# Reading a nanobody interface, swap by swap

The starting design was a nanobody modelled against the helices of a four helix bundle protein from Candidatus Uhrbacteria. All structures and outcomes here were computed, with no experimental confirmation.

Target: MFVEPYKNLLVWQKANELRRMIFQLTQPLEKNHRRLASQMQAAARSVPQNIAEAYKKGQLGTLIQATKVSGGSLEELLEDLEDCQEDGIIDPEKCAAALKNGRNTKYFIDRYLVGLIKKQASGTWKSRWNPK

Starting nanobody: QVQLVETGGGLVQAGGSLRLSCATSGFTISGAYIGWYRQAPGKERELVASILSGDIKVYADSVKGRFTISRDNAKNTISLEMNSLKPDDTAVYYCNIARYYGPGGNNWGQGTQVTVSS

Folding the sequences together gives this model.
């Protein structure tokens, strides 16, 4: 069975795990904090989605830019989580777990970016879809 | 909304220096992924320098040792110090802040022209 190549990326896997966690975490917010829940869910979805879409295109510059956008979305999500923790509107243990997972995902994004930028500088990138 | 304005471009002789500045408004740049890109006529826009989370700085090989990226979170400004300029550095320079606005986030300034004469 064909598996999309981006699903083998550790950075994507961590981002997708976070997305699923945020979806579950925000369900209790839907009644009284609907805009915040929708905002957090959108940010969480964008993190793996931007990487997946750019990876499929096979262009290194596009992938670097998309991965940076994923990092920005993650930063917004982390800020929302910190606000939720401070305001006491999400269970403290669940919020702390999500923050830990989010910071770990940010680490993987940074490591991936360092690697991609190094490949750009050296000219060693080859598309997974169109090897030379 | 988020606004980015580049300044500090101009005409300079080879070996000279320039300092580019990007004034940002509409959000806080702390923790954001930021960068400077450039585009020469007939070429694709390319990364020059970027600050990743945790203040990890990365540079294109062509500018390492000559350019320095920095940010001032209190003033919401991003800077690029350019030394030992070469004619090949001639381009429009754009600052960029990566923020979620949808797929491909598009937080670019208008650009500032840098021209290095031989």
């Amino acid at each position: 069975m064909f598996v999309e190549p981006y699903k083998n990326l550790l950075v994507w896997q961590k981002a997708n795990e976070l997305r699923r966690m945020i979806f579950q975490l925000t369900q209790p917010l839907e009644k009284n904090h609907r805009r915040l829940a929708s905002q957090m869910q959108a940010a969480a979805r964008s993190v793996p989605q931007n990487i997946a879409e750019a990876y499929k295109k096979g262009q290194l510059g596009t992938l670097i830019q998309a991965t940076k956008v994923s990092g920005g979305s993650l930063e917004e999500l982390l800020e929302d989580l910190e606000d939720c923790q401070e305001d006491g509107i999400i269970d403290p243990e669940k919020c702390a777990a999500a923050l830990k997972n989010g910071r770990n995902t940010k680490y993987f994004i940074d490591r991936y970016l360092v690697g991609l930028i190094k490949k750009q500088a050296s000219g060693t990138w080859k598309s997974r879809w169109n090897p030379k | 909304q988020v606004q980015l304005v580049e300044t500090g471009g101009g005409l300079v002789q080879a070996g000279g220096s320039l300092r580019l500045s990007c004034a940002t408004s509409g959000f806080t740049i702390s923790g954001a992924y930021i960068g400077w890109y450039r585009q020469a006529p007939g070429k694709e826009r390319e990364l020059v320098a970027s600050i990743l989370s945790g203040d990890i700085k990365v540079y294109a090989d062509s500018v390492k040792g000559r350019f320095t990226i920095s940010r001032d979170n209190a003033k919401n400004t991003i800077s690029l110090e350019m030394n030992s300029l070469k004619p090949d550095d001639t381009a429009v320079y754009y600052c960029n802040i990566a923020r979620y606005y949808g797929p491909g986030g598009n937080n670019w300034g208008q650009g500032t022209q840098v021209t290095v004469s031989s």

Numbering runs sequentially along each chain, not by an antibody scheme. In the nanobody's CDR1 loop, Y33 lay against target G71, I109, D110 and L113 and hydrogen-bonded to D110. In CDR2, S50 and S53 hydrogen-bonded to target K68 and D110, while L52 and V58 met target L113 and I117. CDR3 reached target K68, V69, A42, S46, S73 and E76, and framework residues added contacts around target Q65 and I117.

Each step made swaps in the nanobody and was compared with the incumbent, the best design so far.

## 1. Position 31

Swapping G to Q at position 31, in CDR1, left computed binding about level. Glycine had grazed target E75, and glutamine only brushed E75 and E79, while nanobody Y33 lost contact with target I109. The added amide found no firm partner, and the incumbent stayed.

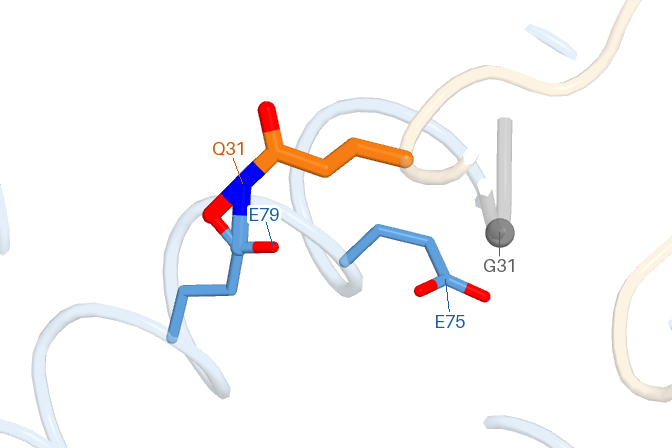
G to Q at position 31 near target E75 and E79, with the old side chain gray, the new one orange and target residues blue. Here and below, any dashes link polar atoms that lie close in one sampled model; only those that persist from model to model count as bonds in the text.

## 2. Position 105

G to F at position 105, in CDR3, was expected to reduce affinity and was dropped. Glycine had lightly touched target V69, whereas the variant could not be placed reliably. The loop may have needed glycine's flexibility or small size.

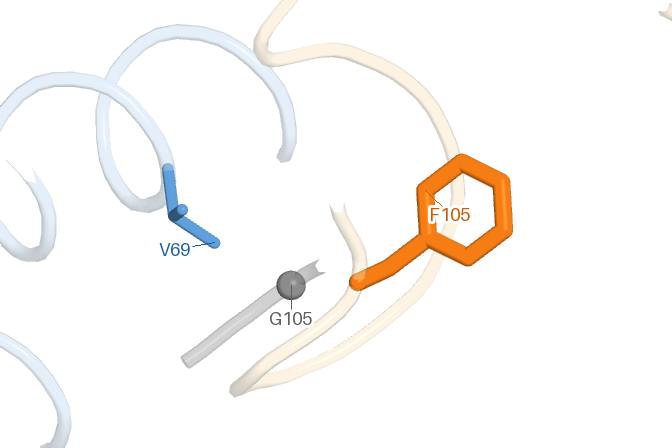
G to F at position 105, with target V69.

## 3. Position 100

With Y to L at position 100, in CDR3, predicted affinity hardly moved. Tyrosine had rested on target A42, S46 and S73, while leucine merely skimmed G72 and E76. The ring's packing therefore seemed dispensable, though the incumbent remained.

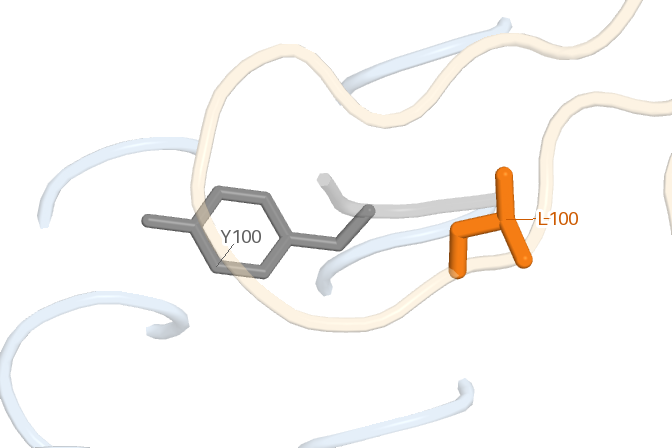
Y to L at position 100, with the old binder laid onto the new pose and no target residue close enough to draw.

## 4. Position 33

Y to M at position 33, in CDR1, was strongly disfavored by the calculation and discarded. Tyrosine had combined packing on target G71, I109, D110 and L113 with a hydrogen bond to D110. Methionine has neither ring nor hydroxyl, which may explain why no dependable pose emerged.

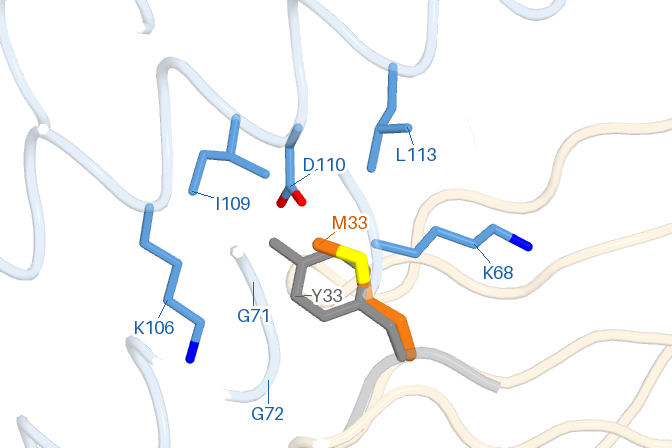
Y to M at position 33, among target residues including G71, I109, D110 and L113.

## 5. Position 58

After V to L at position 58, in CDR2, the nanobody was predicted to bind more tightly. Valine had contacted target I117, and leucine reached V114 as well. The longer side chain probably covered more of this hydrophobic patch. This design became the incumbent.

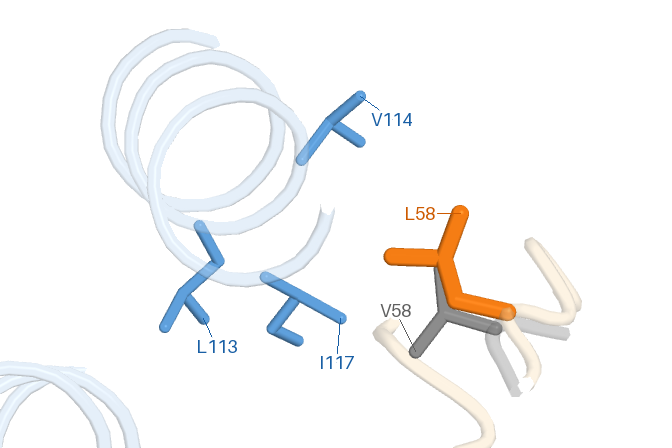
V to L at position 58, beside target L113, V114 and I117.

## 6. Position 52

Computed binding went down with L to I at position 52, in CDR2. Leucine had leaned on target D110 and L113, but isoleucine kept only L113, and nanobody S53 shifted its packing from target K106 to D110. Branching nearer the backbone apparently fitted less well, so leucine stayed.

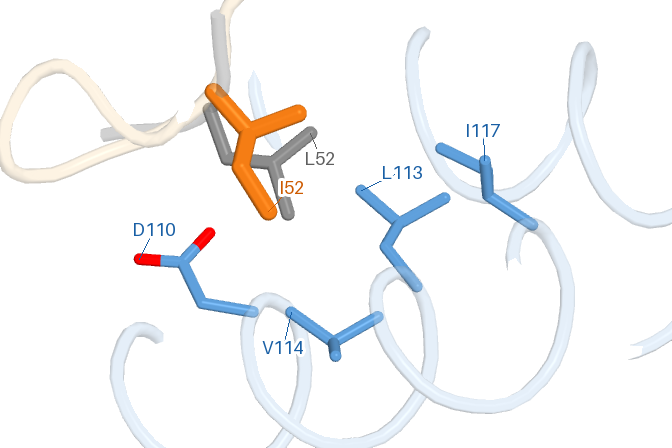
L to I at position 52, beside target D110, L113, V114 and I117.

## 7. Position 33

Y to W at position 33 made the nanobody much less likely to bind, by the model, and was set aside. Tyrosine's contacts now included target K68, but tryptophan yielded no trustworthy pose. Together with methionine, this suggested that neither hydrophobicity nor aromaticity was enough without tyrosine's shape or hydroxyl.

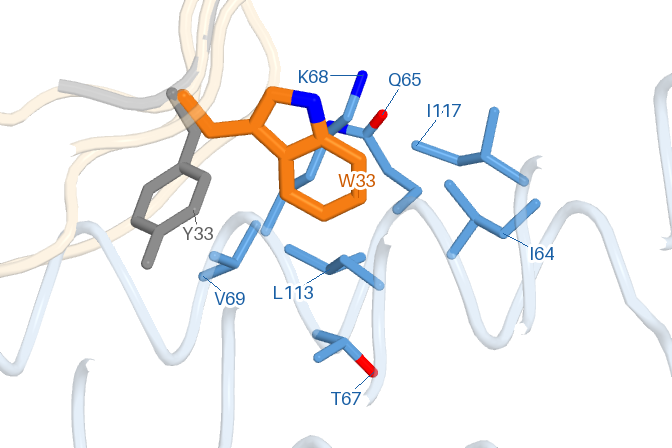
Y to W at position 33, with the variant laid onto the earlier pose near target residues including K68, L113 and I117.

## 8. Position 50

The calculation disfavored S to N at position 50, in CDR2. Asparagine preserved serine's hydrogen bond to target K68 and added contact with I117. However, nanobody Y33, L52 and S53 lost their packing on target I109, D110 and K106, respectively. The larger residue may have displaced its neighbors, and serine was retained.

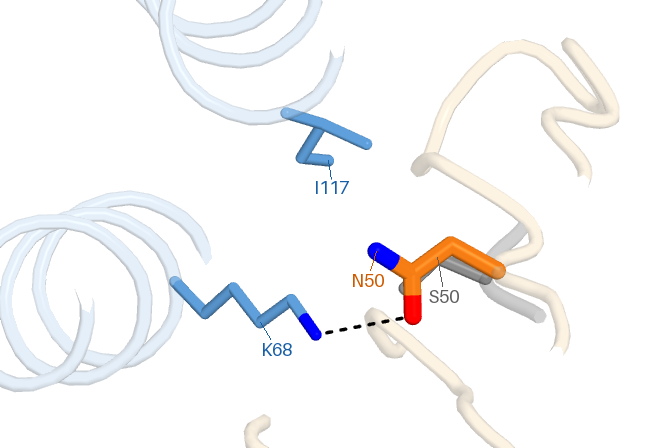
S to N at position 50, with target K68 and I117.

## 9. Position 101

Y to F at position 101, in CDR3, made little difference to predicted affinity. Tyrosine had only grazed target Q39, and phenylalanine made no lasting contact. The hydroxyl seemed to contribute little, and the incumbent stood.

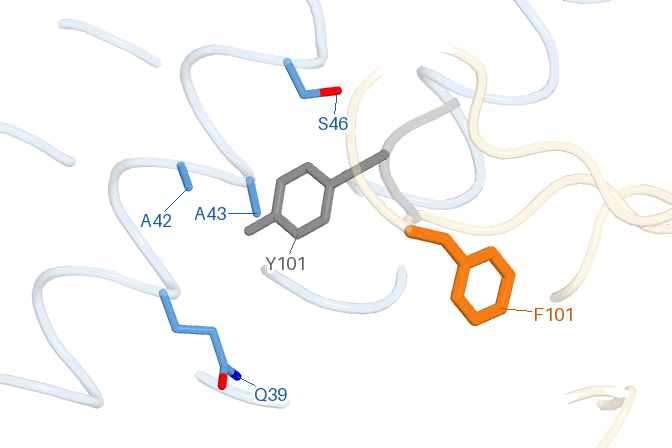
Y to F at position 101, with target Q39, A42, A43 and S46.

## 10. Position 33

Y to M at position 33, now in the design carrying L58, sent computed binding sharply down and was rejected. Once more, tyrosine's packing and its bond to target D110 gave way to an uncertain pose. The gain at position 58 did not compensate.

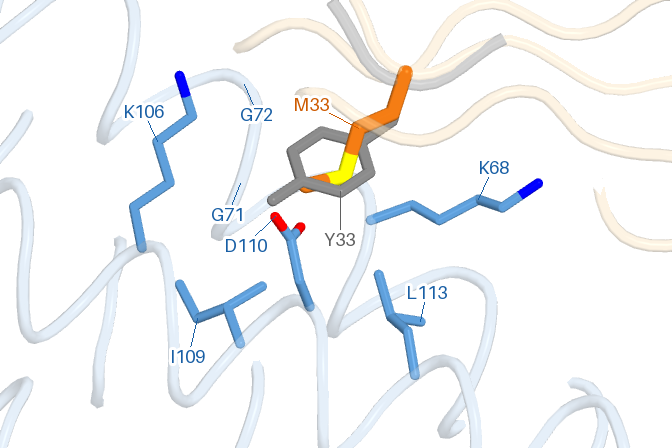
Y to M at position 33, with target residues including K68, G71, D110 and L113.

## 11. Position 99

R to W at position 99, in CDR3, was expected to reduce affinity greatly and was not kept. Arginine had formed a salt bridge with target E76 at the start but held no stable contact in this incumbent, so contacts did not explain the result. The variant had no reliable pose; perhaps the bulky, uncharged ring disturbed the loop.

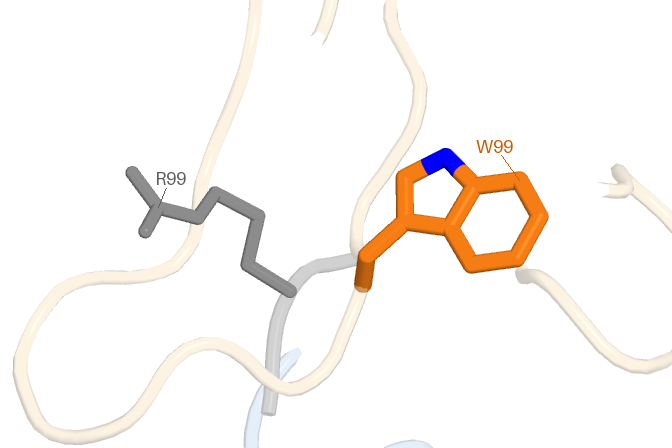
R to W at position 99, with no target residue close enough to draw.

## 12. Positions 100 and 101

Together, Y to R at position 100 and Y to G at position 101 were expected to enhance affinity. Nanobody Y100 had lain against target A43, S73 and E76, whereas arginine packed against E76 and formed a salt bridge with it. Glycine gave up Y101's faint touch on target Q39. Charge pairing was a plausible contributor, but neither swap was tested alone. Both entered the incumbent.

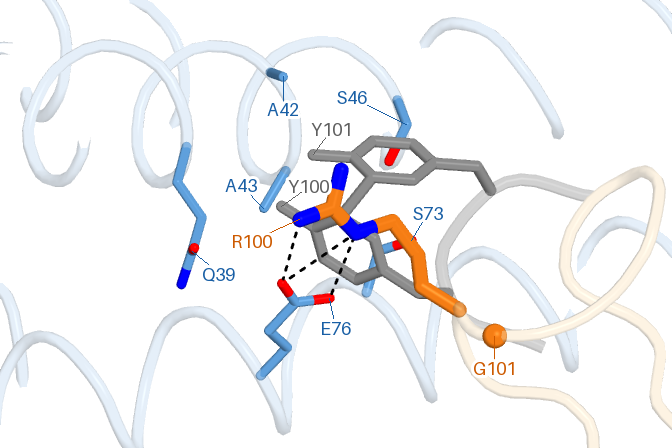
Y to R at position 100 and Y to G at position 101, with target residues including Q39, A43, S73 and E76.

## 13. Position 100

With R to D at position 100, the design was predicted to bind far more weakly. The salt bridge to target E76 was replaced by two negative charges close together. Since neutral tyrosine and leucine had been comparable here, repulsion probably added to the cost of losing the bridge. Arginine stayed.

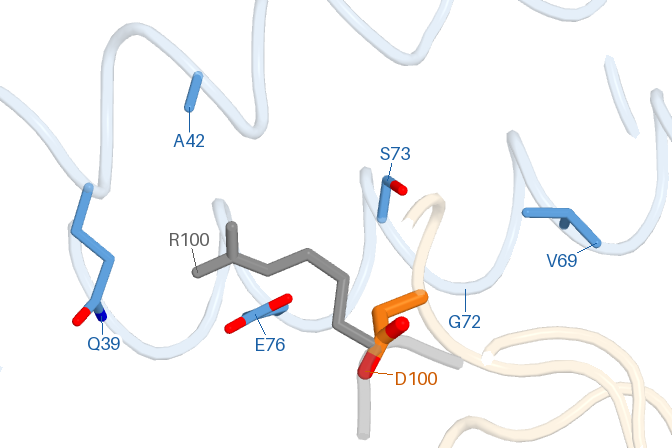
R to D at position 100, with target residues including G72, S73 and E76.

## 14. Position 99

Computed binding held roughly steady with R to K at position 99. In this incumbent, arginine touched target G72 and paired with E79, while lysine only brushed E76. That salt bridge thus appeared unnecessary, at least with a flexible, positive replacement. The incumbent was unchanged.

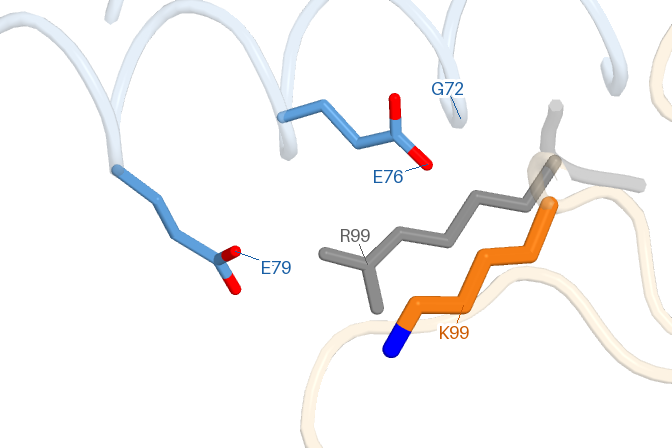
R to K at position 99, with target G72, E76 and E79.

## 15. Position 32

A to Y at position 32, in CDR1, was strongly favored by the calculation. Alanine had made no consistent contact, but tyrosine settled against target G72 and E75 and hydrogen-bonded to E79. Nanobody G31 also gained a backbone hydrogen bond to target K106, which nanobody Y33 now touched. Target G72, lacking a side chain, likely left room for the ring while the hydroxyl reached the acid. The swap was carried forward.

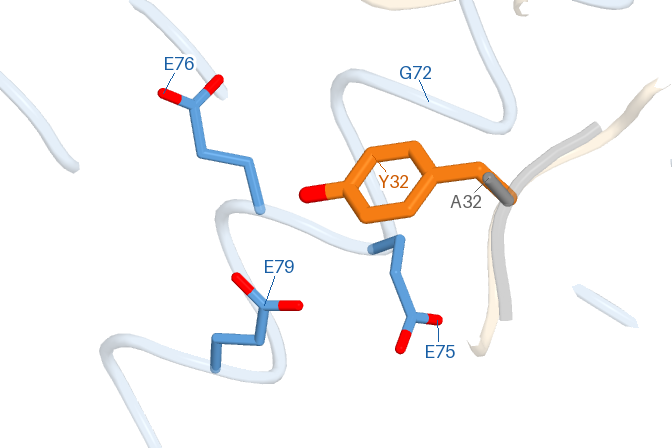
A to Y at position 32, with target G72, E75, E76 and E79.

## 16. Positions 98 and 100

Combining A to Y at position 98 with R to A at position 100, both in CDR3, lowered computed binding steeply. Y98 kept alanine's contacts with target K68 and V69 and hydrogen-bonded to Q65, but nanobody N96 and N106 lost their bonds to Q65. A100 replaced the salt bridge to target E76 with a backbone hydrogen bond. Crowding, lost charge or both could have been responsible, and neither swap was kept.

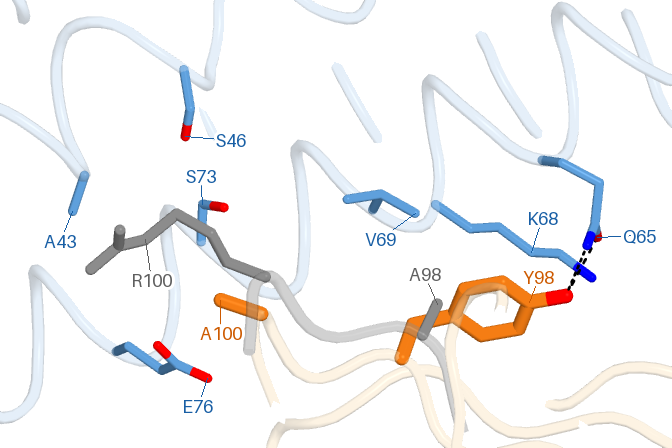
A to Y at position 98 and R to A at position 100, with target residues including Q65, K68, V69 and E76.

## 17. Position 53

By the model, S to K at position 53, in CDR2, made binding much less likely. Serine had hydrogen-bonded to target D110, and the lysine variant found no convincing pose. Although lysine can pair with aspartate, it may have been too long here, or repelled by target K106. Serine remained.

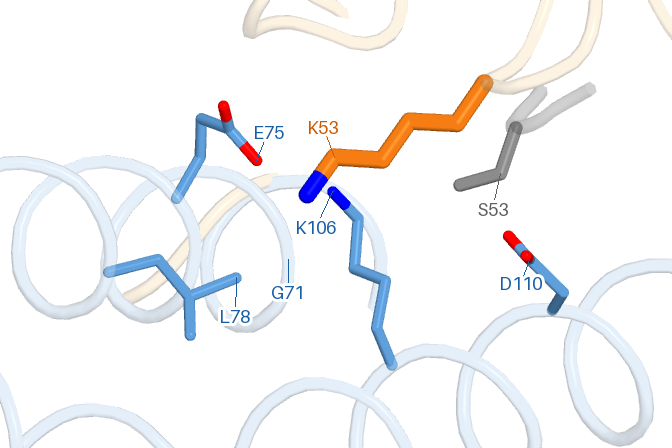
S to K at position 53, with the variant laid onto the earlier pose near target residues including K106 and D110.

## 18. Positions 32 and 100

The pair Y to K at position 32 and R to G at position 100 was predicted to bind more weakly. K32 only skimmed target E75 and E79, losing tyrosine's packing and hydrogen bond, and CDR1 lost its contacts with target K106 and I109. Backbone bonds from nanobody G100 and G101 to target E76 and S73 took the place of the salt bridge. The cost could not be divided between the swaps, and the incumbent stood.

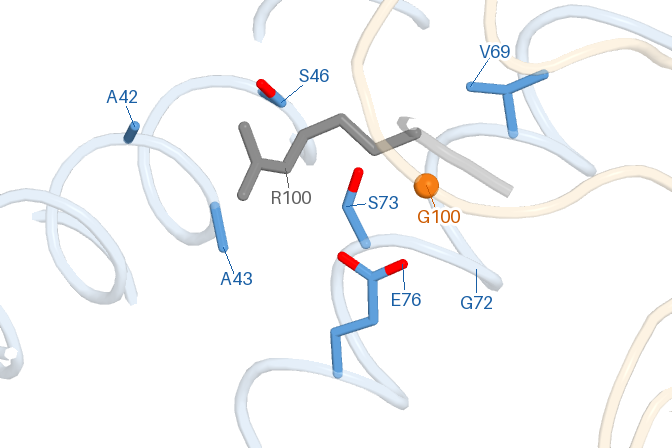
R to G at position 100, with target residues including A43, S73 and E76.

## What the predictions favored

The best design came from step 15 and carried Y32, L58, R100 and G101. It was predicted to bind far more tightly than the start, with a confidently modelled interface.

Final nanobody: QVQLVETGGGLVQAGGSLRLSCATSGFTISGYYIGWYRQAPGKERELVASILSGDIKLYADSVKGRFTISRDNAKNTISLEMNSLKPDDTAVYYCNIARRGGPGGNNWGQGTQVTVSS

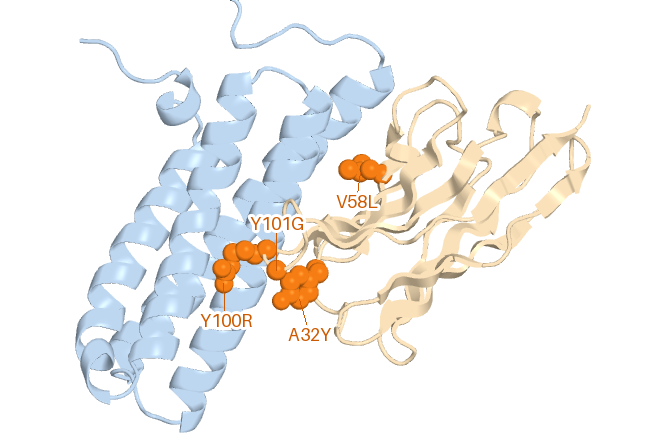
The final complex, with the target pale blue, the nanobody pale orange and side chains that differ from the start as orange spheres.

The predictions favored two tyrosines in CDR1: Y32 over target G72 and E75, bonding to E79, and Y33 beside target I109 and L113, bonding to D110. In CDR2, they favored leucines at 52 and 58 against target L113, V114 and I117, and small serines at 50 and 53 for target K68 and D110. In CDR3, arginine at 100 suited target E76, although its gain came jointly with G101. Nanobody Y37, N96 and N106 bonded to target Q65 but were never varied.

The calculations argued against replacing nanobody Y33, putting an acid at 100, enlarging the serines, or placing large aromatics at 99 or 105. They favored added bulk where it reached new target surface and left neighboring contacts intact.